# A nanobody against antitermination protein Q

The starting design is a nanobody modelled against bacteriophage antitermination protein Q from Salmonella enterica. Its three binding loops, CDR1 to CDR3, lie on the target's helices, while its framework runs beside a target loop, making backbone hydrogen bonds and salt bridges.

Target: HTYMNHMLICEYLWLQMHDRLRASRKRITDDMTGNLIALAGIMTWNAGQLMSGKENAEIFAPSYAAQEIGVSDKAWWKSYKKHWKFMYDKCAELDLNALEKLMKKI

Starting binder: QVQLVETGGGLVQAGGSLRLSCATSGFTSDIFLSGWYRQAPGKERELVASITALGTKLYADSVKGRFTISRDNAKNTISLEMNSLKPDDTAVYYCNIIPLFGPNRNNWGQGTQVTVSS

Structure prediction before any mutation:
């Protein structure tokens, strides 16, 4: 249950991020790949906690996410905070049943 | 401990083909992304082809239609078939694996040199 949903959510976030990076015509570096997938994993965990409906769901703040992926404060504010916000917005739009059907069509 | 060994590089004329192979060992968790990267002199190492755990293949625009990534889980190998090679494809090619959860993101091998002459 939880593992499969996390895999689906994380893949959805990465596919959305990959499309955005290619649309901007940027080269996707190895650091960006590793850092953004780690960030998507943390966001996936947060989404799962919030969907659980528990009053005391533990979620990770943006400052923890920046520390966990190992980027400098400057890099976080300049680049990765934007990507975190994008992923957050995508999770807020998420319908797990629709996501499961979409991933099967890919 | 994760180890990645790239093979299959070489010197080839423009328009030629090469097949790269990546032997993987020591993986500790579920793989999320298997990817091929390249680094030309003076440039950052960039992702050129990847395959996700669910089987989705993604390519950089510069190689789309010419490169094909594949994965053989039984043999723990990741392959990159490169066709219609151009001088701009000249680089050291590396493979890497990113797990779904966990820290193992920086286990780069020595890479394999691909040189495309005109």
């Amino acid at each position: 249950h939880t593992y499969m949903n996390h895999m689906l959510i994380c893949e959805y976030l990465w596919l959305q991020m990959h499309d955005r990076l290619r649309a901007s015509r940027k080269r996707i570096t190895d650091d960006m790949t590793g850092n953004l997938i780690a960030l998507a994993g943390i966001m996936t965990w947060n989404a799962g906690q919030l969907m659980s409906g528990k009053e005391n769901a533990e979620i990770f703040a943006p400052s923890y996410a920046a520390q966990e992926i190992g980027v400098s404060d400057k890099a976080w504010w300049k680049s990765y905070k934007k990507h975190w916000k994008f992923m957050y917005d995508k999770c807020a739009e998420l319908d797990l049943n629709a996501l499961e059907k979409l991933m099967k069509k890919i | 401990q994760v180890q990645l060994v790239e093979t299959g590089g070489g010197l080839v004329q423009a328009g030629g083909s090469l097949r790269l192979s990546c032997a993987t060992s020591g993986f500790t968790s579920d793989i999320f992304l298997s990817g091929w990267y390249r680094q030309a002199p003076g440039k950052e190492r960039e992702l050129v082809a990847s395959i996700t755990a669910l089987g989705t293949k993604l390519y950089a625009d510069s190689v789309k239609g010419r490169f094909t990534i594949s994965r053989d889980n039984a043999k723990n190998t990741i392959s990159l078939e490169m066709n219609s090679l151009k001088p701009d494809d000249t680089a050291v090619y590396y493979c890497n694996i990113i797990p779904l959860f966990g820290p193992n993101r920086n286990n780069w091998g020595q890479g394999t040199q691909v040189t495309v002459s005109s």

All structures and binding outcomes here are computational estimates, and none has been measured. Residues are numbered sequentially along each chain, without an antibody scheme. Each trial changes the current lead, the best design so far.

## The surface around target Ile37

Trial 1. Binder Phe32, in CDR1, rests against target Met7, Cys10, Glu11, Trp14 and Ile37. Serine in its place: keep or toss?

Prediction: Toss; binding worsens sharply. The variant has no reliable modelled position, probably because a small, polar serine cannot cover this largely hydrophobic patch.

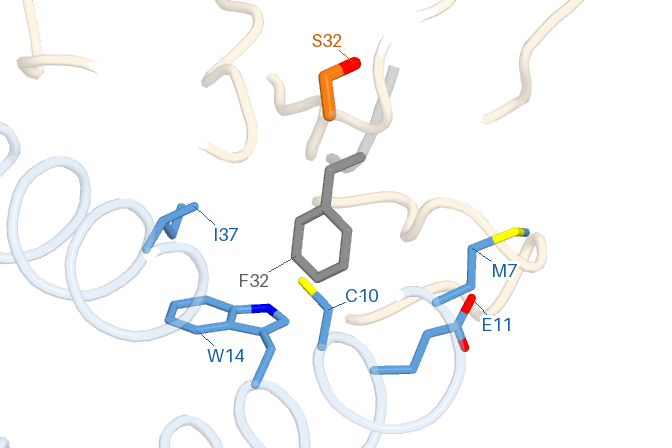
Serine (orange) in place of binder Phe32 (gray), with target Met7, Cys10, Glu11, Trp14 and Ile37 (blue). Throughout, dashed lines are the polar contacts of just the one model drawn; only those that persist from model to model count as bonds in the text.

Trial 2. Binder Ile98, in CDR3, touches target Thr33 and Ile37. With leucine in its place, does the binder hold on as well?

Prediction: Yes, and even better, so this becomes the current lead. Leu98 keeps both contacts and adds target Gly34. Binder Leu33, Tyr37 and Leu54 also gain target Trp14, Thr33 and Leu8, respectively. Moving the side chain's branch away from the backbone may let the surfaces settle closer.

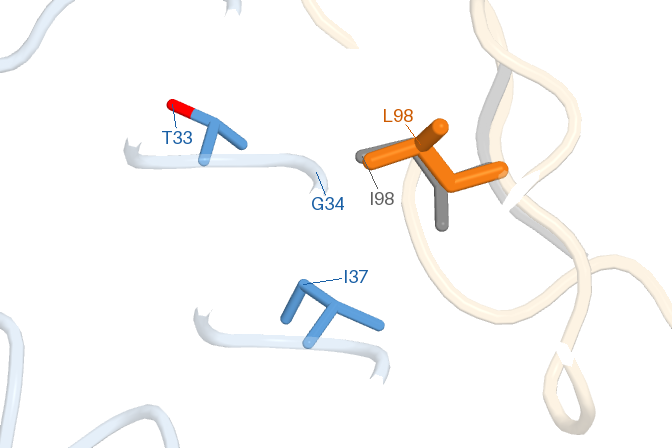
Leucine in place of binder Ile98, with target Thr33, Gly34 and Ile37.

Trial 3. Binder Leu98 meets target Thr33, Gly34 and Ile37, and binder Pro103 meets target Ala38. Do isoleucine in place of Leu98 and leucine in place of Pro103 give tighter binding?

Prediction: No, about as tight, and the current lead stays. Ile98 loses target Gly34, and Leu103 only grazes target Ala38 and Glu68. Since isoleucine alone is less favorable, Leu103 may compensate, though its contacts do not show how.

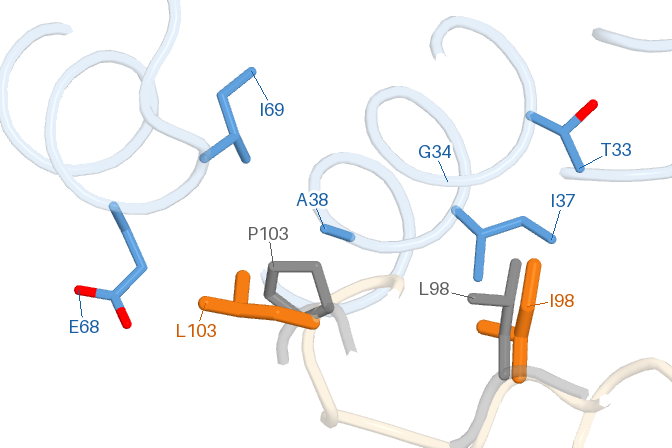
Isoleucine and leucine in place of binder Leu98 and Pro103, with target Thr33, Gly34, Ile37, Ala38 and Glu68.

Trial 4. Binder Leu33, in CDR1, lies against target Trp14 and Ile37. What is the expected effect of arginine in its place?

Prediction: It is expected to diminish binding greatly. No dependable complex emerges, plausibly because a long, charged side chain is costly to bury between hydrophobic ones.

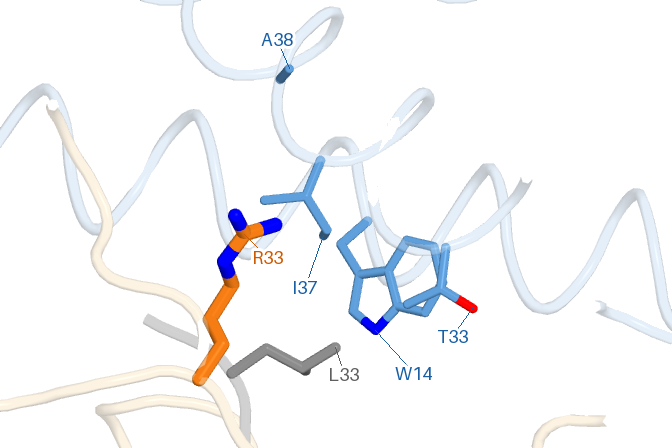
Arginine in place of binder Leu33, overlaid on the earlier pose, with target Trp14, Thr33, Ile37 and Ala38.

## CDR3 and its neighbors

Trial 5. Binder Asp30 brushes target Tyr3, while binder Arg105 touches target Gly34 and hydrogen-bonds to target Asn35 and the Ile69 backbone. Do tryptophan in place of Asp30 and tyrosine in place of Arg105 make a better binder?

Prediction: No, a far worse one, whose placement is uncertain. Losing arginine's hydrogen bonds or adding tryptophan's bulk could each be responsible.

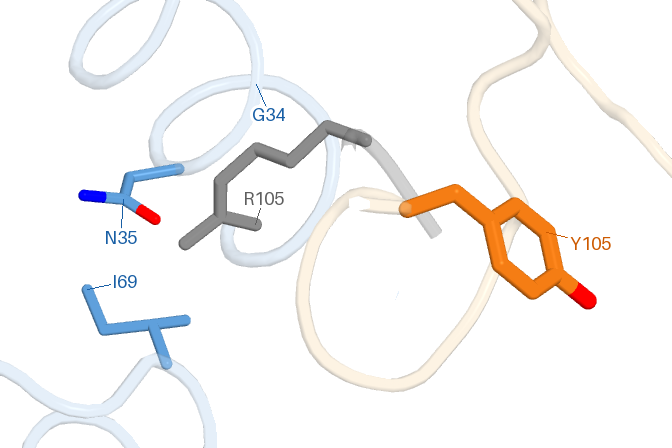
Tyrosine in place of binder Arg105, with target Gly34, Asn35 and Ile69.

Trial 6. Binder Leu98 covers target Thr33, Gly34 and Ile37, and binder Pro99 just reaches that same Ile37. Isoleucine in place of Leu98 and arginine in place of Pro99: keep or toss?

Prediction: Toss; binding worsens greatly. Ile98 retains only target Ile37, Arg99 finds no steady partner, and binder Arg45 loses its backbone hydrogen bond to target Asp30. Isoleucine alone costs less, which suggests that Pro99 helps shape the loop.

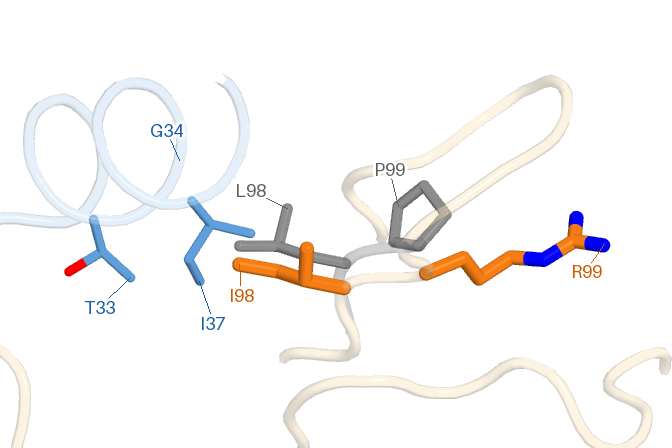
Isoleucine and arginine in place of binder Leu98 and Pro99, with target Thr33, Gly34 and Ile37.

Trial 7. Binder Pro99 and Phe101 lightly touch target Ile37 and His6, respectively. With leucine in place of Pro99 and tyrosine in place of Phe101, does the binder hold on as well?

Prediction: No, far less well, and it has no clear position on the target. Such faint contacts do not explain the loss. Proline's rigidity may matter, though tyrosine's hydroxyl could also interfere.

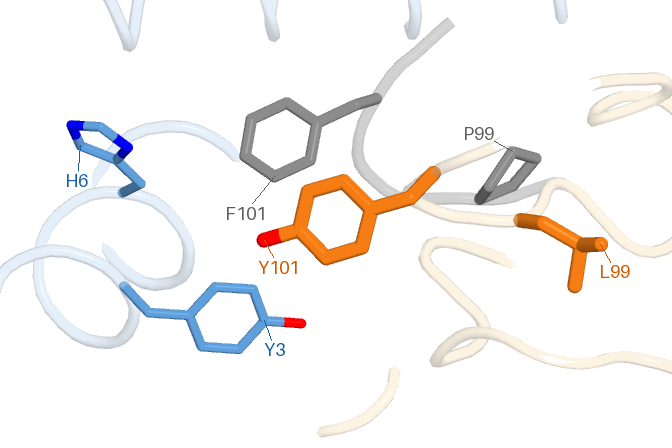
Leucine and tyrosine in place of binder Pro99 and Phe101, overlaid on the earlier pose, with target Tyr3 and His6.

Trial 8. Binder Leu98 sits on target Thr33, Gly34 and Ile37, while binder Asn104 has no consistent partner. Do histidine in place of Leu98 and arginine in place of Asn104 give tighter binding?

Prediction: Yes, tighter, and both changes enter the current lead. His98 touches only target Ile37, while Arg104 lies against target Asp31 and Gly34 and forms a salt bridge with the aspartate. Binder Asp30 and Phe101 gain packing against target Tyr3 and Thr44, respectively, though binder Arg105 lets go of target Gly34 and Asn35. The new charge pair is a plausible reason, but neither change is tested alone.

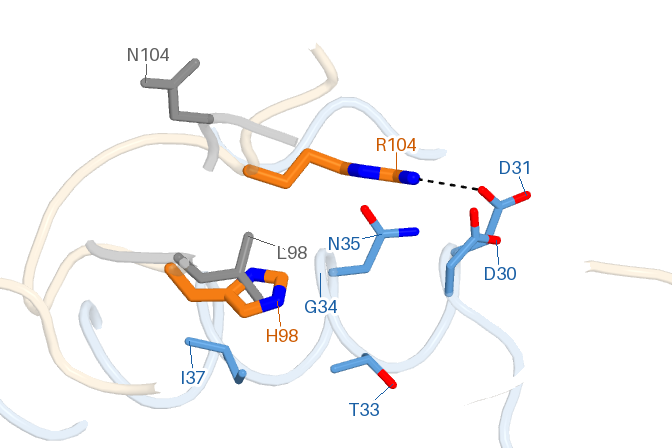
Histidine and arginine in place of binder Leu98 and Asn104, with target Asp31, Thr33, Gly34 and Ile37.

## CDR2 and CDR3 across the helices

Trial 9. Binder Ser50, in CDR2, grazes target Trp14, and binder Arg104 contacts target Asp31 and Gly34. What is the expected effect of leucine in place of Ser50 and histidine in place of Arg104?

Prediction: They are expected to diminish binding severely, with no trustworthy model of the complex. Histidine, shorter and mostly neutral, probably cannot keep the salt bridge, and leucine may crowd target Trp14.

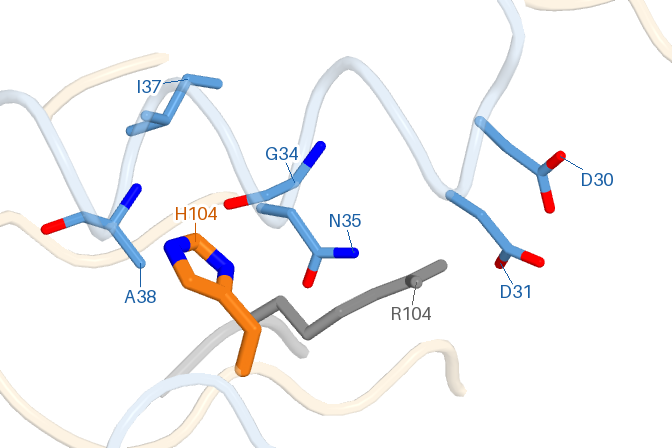
Histidine in place of binder Arg104, with target Asp30, Asp31, Gly34 and Asn35.

Trial 10. Binder Leu58 touches target His18, and binder Arg104 pairs with target Asp31. Do phenylalanine in place of Leu58 and asparagine in place of Arg104 make a better binder?

Prediction: No, a much worse one. Phe58 spreads over target Trp14, Leu15 and His18, but Asn104 only skims target Gly34 and Ala38. Binder Thr56 and Asp61 lose their packing against target Leu15 and Arg22. The missing salt bridge, the larger ring or both may be responsible.

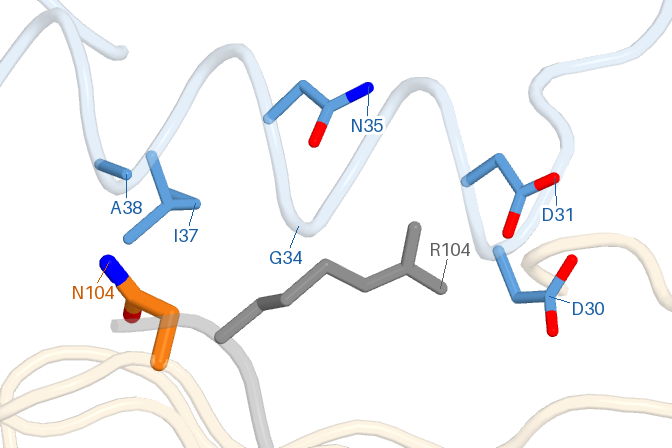
Asparagine in place of binder Arg104, with target Asp31, Gly34 and Ala38.

Trial 11. Binder Leu54 touches target Leu8 and Glu11, and binder Leu100 touches target Tyr3, Met7 and Cys10. Isoleucine in place of both: keep or toss?

Prediction: Either. Binding is essentially unaffected, and the current lead stays. Ile54 keeps the same partners, while Ile100 trades target Tyr3 for His6. Both sites seem to tolerate a different shape when size and hydrophobicity are preserved.

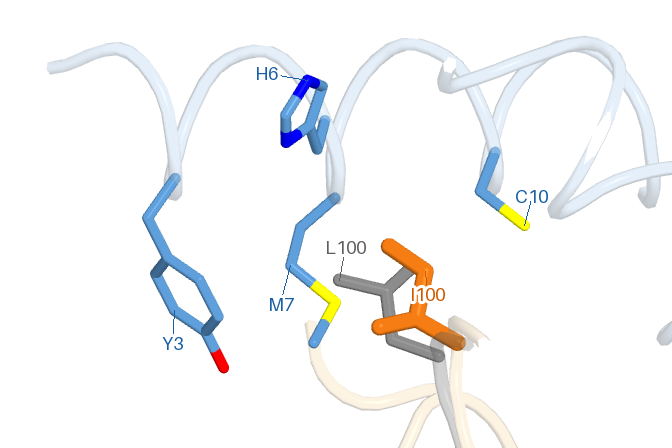
Isoleucine in place of binder Leu100, with target Tyr3, His6, Met7 and Cys10.

Trial 12. Binder Leu100 lies against target Tyr3, Met7 and Cys10, and binder Gly102 brushes target Ala38. With phenylalanine in place of Leu100 and threonine in place of Gly102, does the binder hold on as well?

Prediction: No, it holds on less well. Phe100 loses target Tyr3, and Thr102 gains no partner. Binder Arg104 stops packing against target Asp31, which forms a salt bridge with binder Arg105. Extra bulk at either changed position may rearrange the loop.

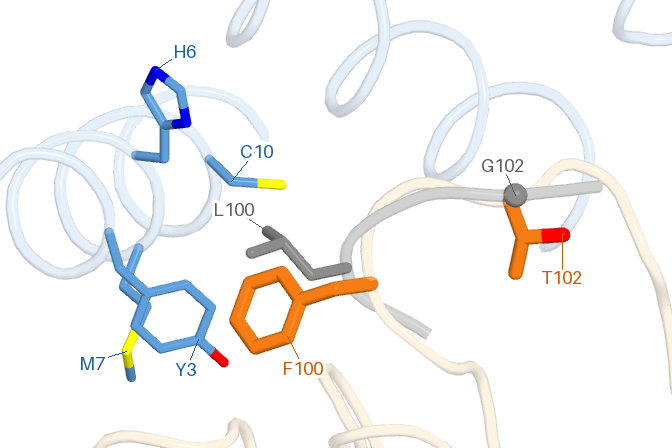
Phenylalanine and threonine in place of binder Leu100 and Gly102, with target Tyr3, His6, Met7 and Cys10.

## The helix face around target Glu11

Trial 13. Binder Thr52 hydrogen-bonds to target Glu11, and binder Leu58 rests on target His18. Do histidine in place of Thr52 and phenylalanine in place of Leu58 give tighter binding?

Prediction: No, far less tight, with no convincing bound arrangement. Histidine may not fit where threonine's compact hydroxyl meets the glutamate. However, Phe58 also appears in trial 10 and could contribute to both losses.

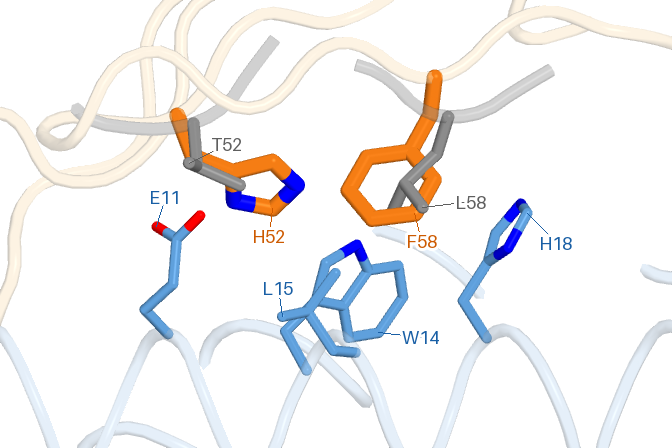
Histidine and phenylalanine in place of binder Thr52 and Leu58, with target Glu11, Trp14, Leu15 and His18.

Trial 14. Binder Asp30 touches target Tyr3, and binder Phe32 meets target Cys10, Glu11 and Trp14. What is the expected effect of histidine in place of Asp30 and leucine in place of Phe32?

Prediction: They are expected to diminish binding greatly, and the binder cannot be placed reliably. Leucine may be a poor substitute for a flat ring beside target Trp14, although His30 could share the responsibility.

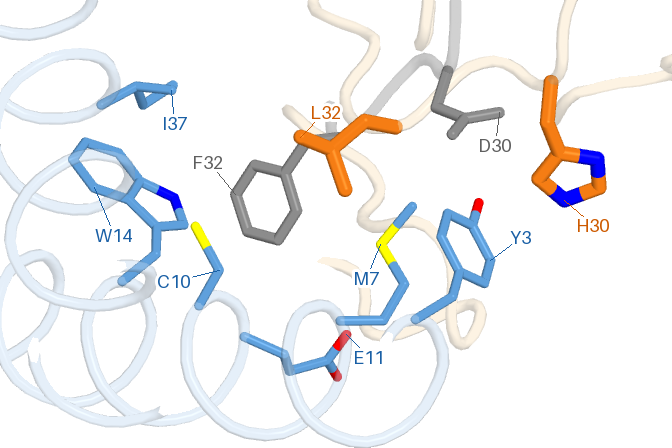
Histidine and leucine in place of binder Asp30 and Phe32, overlaid on the earlier pose, with target Tyr3, Cys10, Glu11 and Trp14.

Trial 15. Binder Phe32 again starts against target Cys10, Glu11 and Trp14. Does tryptophan in its place make a better binder?

Prediction: No, a far worse one. Trp32 reaches target Met7, Cys10, Trp14 and Ile37, but binder Ala53, Leu100 and Phe101 lose target Met7, Tyr3 and Thr44, respectively. The larger ring probably gains its contacts by displacing its neighbors.

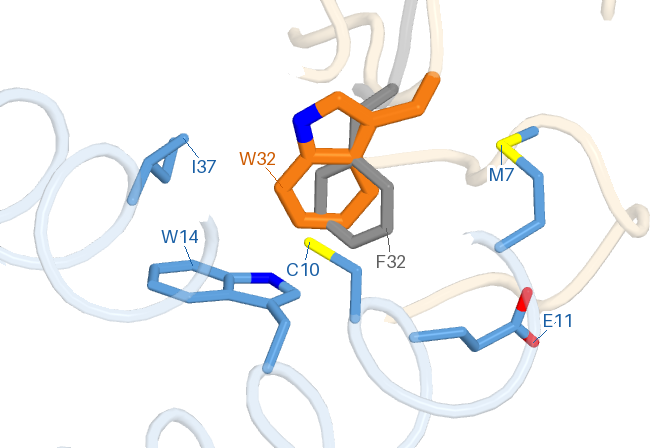
Tryptophan in place of binder Phe32, with target Met7, Cys10, Glu11, Trp14 and Ile37.

Trial 16. Binder Leu100 contacts target Tyr3, Met7 and Cys10, and binder Arg104 contacts target Asp31 and Gly34. Tyrosine in place of Leu100 and serine in place of Arg104: keep or toss?

Prediction: Toss; binding worsens sharply. Tyr100 lies against target Cys10, Glu11 and Ile37 and hydrogen-bonds to the glutamate, while binder Phe32 loses target Cys10 and Glu11. Ser104 only grazes target Gly34. Intrusion into Phe32's space and the lost salt bridge may both contribute.

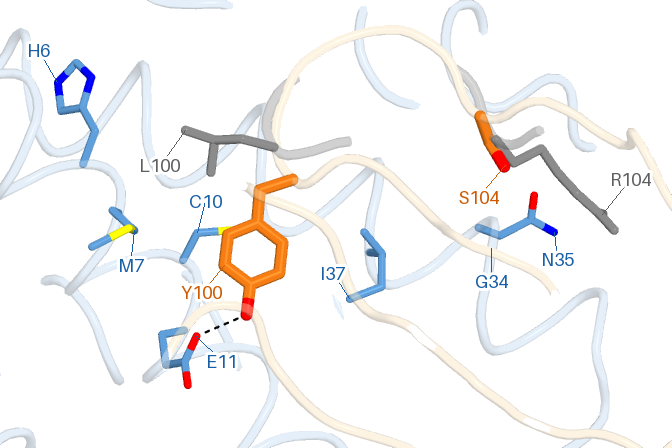
Tyrosine and serine in place of binder Leu100 and Arg104, with target Met7, Cys10, Glu11, Gly34 and Ile37.

## The whole interface

The best design comes from trial 8, with histidine in place of the original Ile98 and arginine in place of Asn104. Its interface is modelled with confidence, and it is predicted to bind far better than the start.

Final binder: QVQLVETGGGLVQAGGSLRLSCATSGFTSDIFLSGWYRQAPGKERELVASITALGTKLYADSVKGRFTISRDNAKNTISLEMNSLKPDDTAVYYCNIHPLFGPRRNNWGQGTQVTVSS

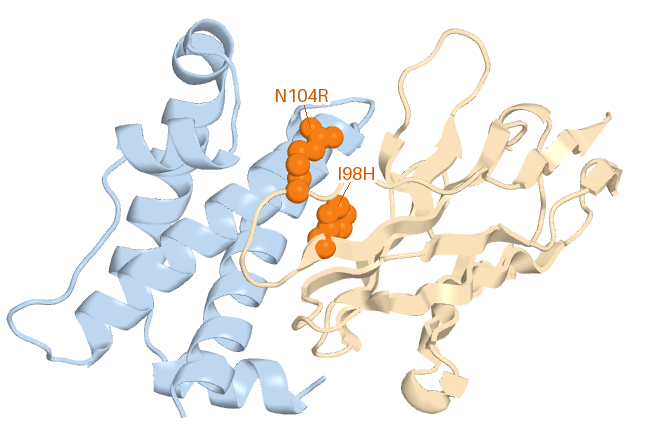
The final complex, with the target pale blue, the binder pale orange and its changed side chains, His98 and Arg104, as orange spheres.

The predictions favor a closely fitted hydrophobic center: binder Phe32 beside target Cys10 and Trp14, binder Leu33 against target Trp14 and Ile37, and leucine or isoleucine at binder positions 54 and 100. In CDR3 they favor His98 together with Arg104, whose positive charge meets target Asp31, and probably Pro99 for loop shape.

The favored model also retains the hydroxyls of binder Thr52 and Thr56 at target Glu11, and sets binder Phe101 against target His6, Gly41, Thr44 and Trp45. Framework Arg45, Glu46 and Asp61 form salt bridges with target Asp30, Arg27 and Arg22, respectively, though no trial changes them.

The predictions argue against a small polar residue or a larger ring at binder position 32, and against arginine at 33. Less directly, because those changes come in pairs, they discourage aromatic rings at 58 and 100 and the replacement of binder Asp30, Pro99 or Arg104. They favor side chains that fit without disturbing their neighbors, even where a larger one would touch more of the target.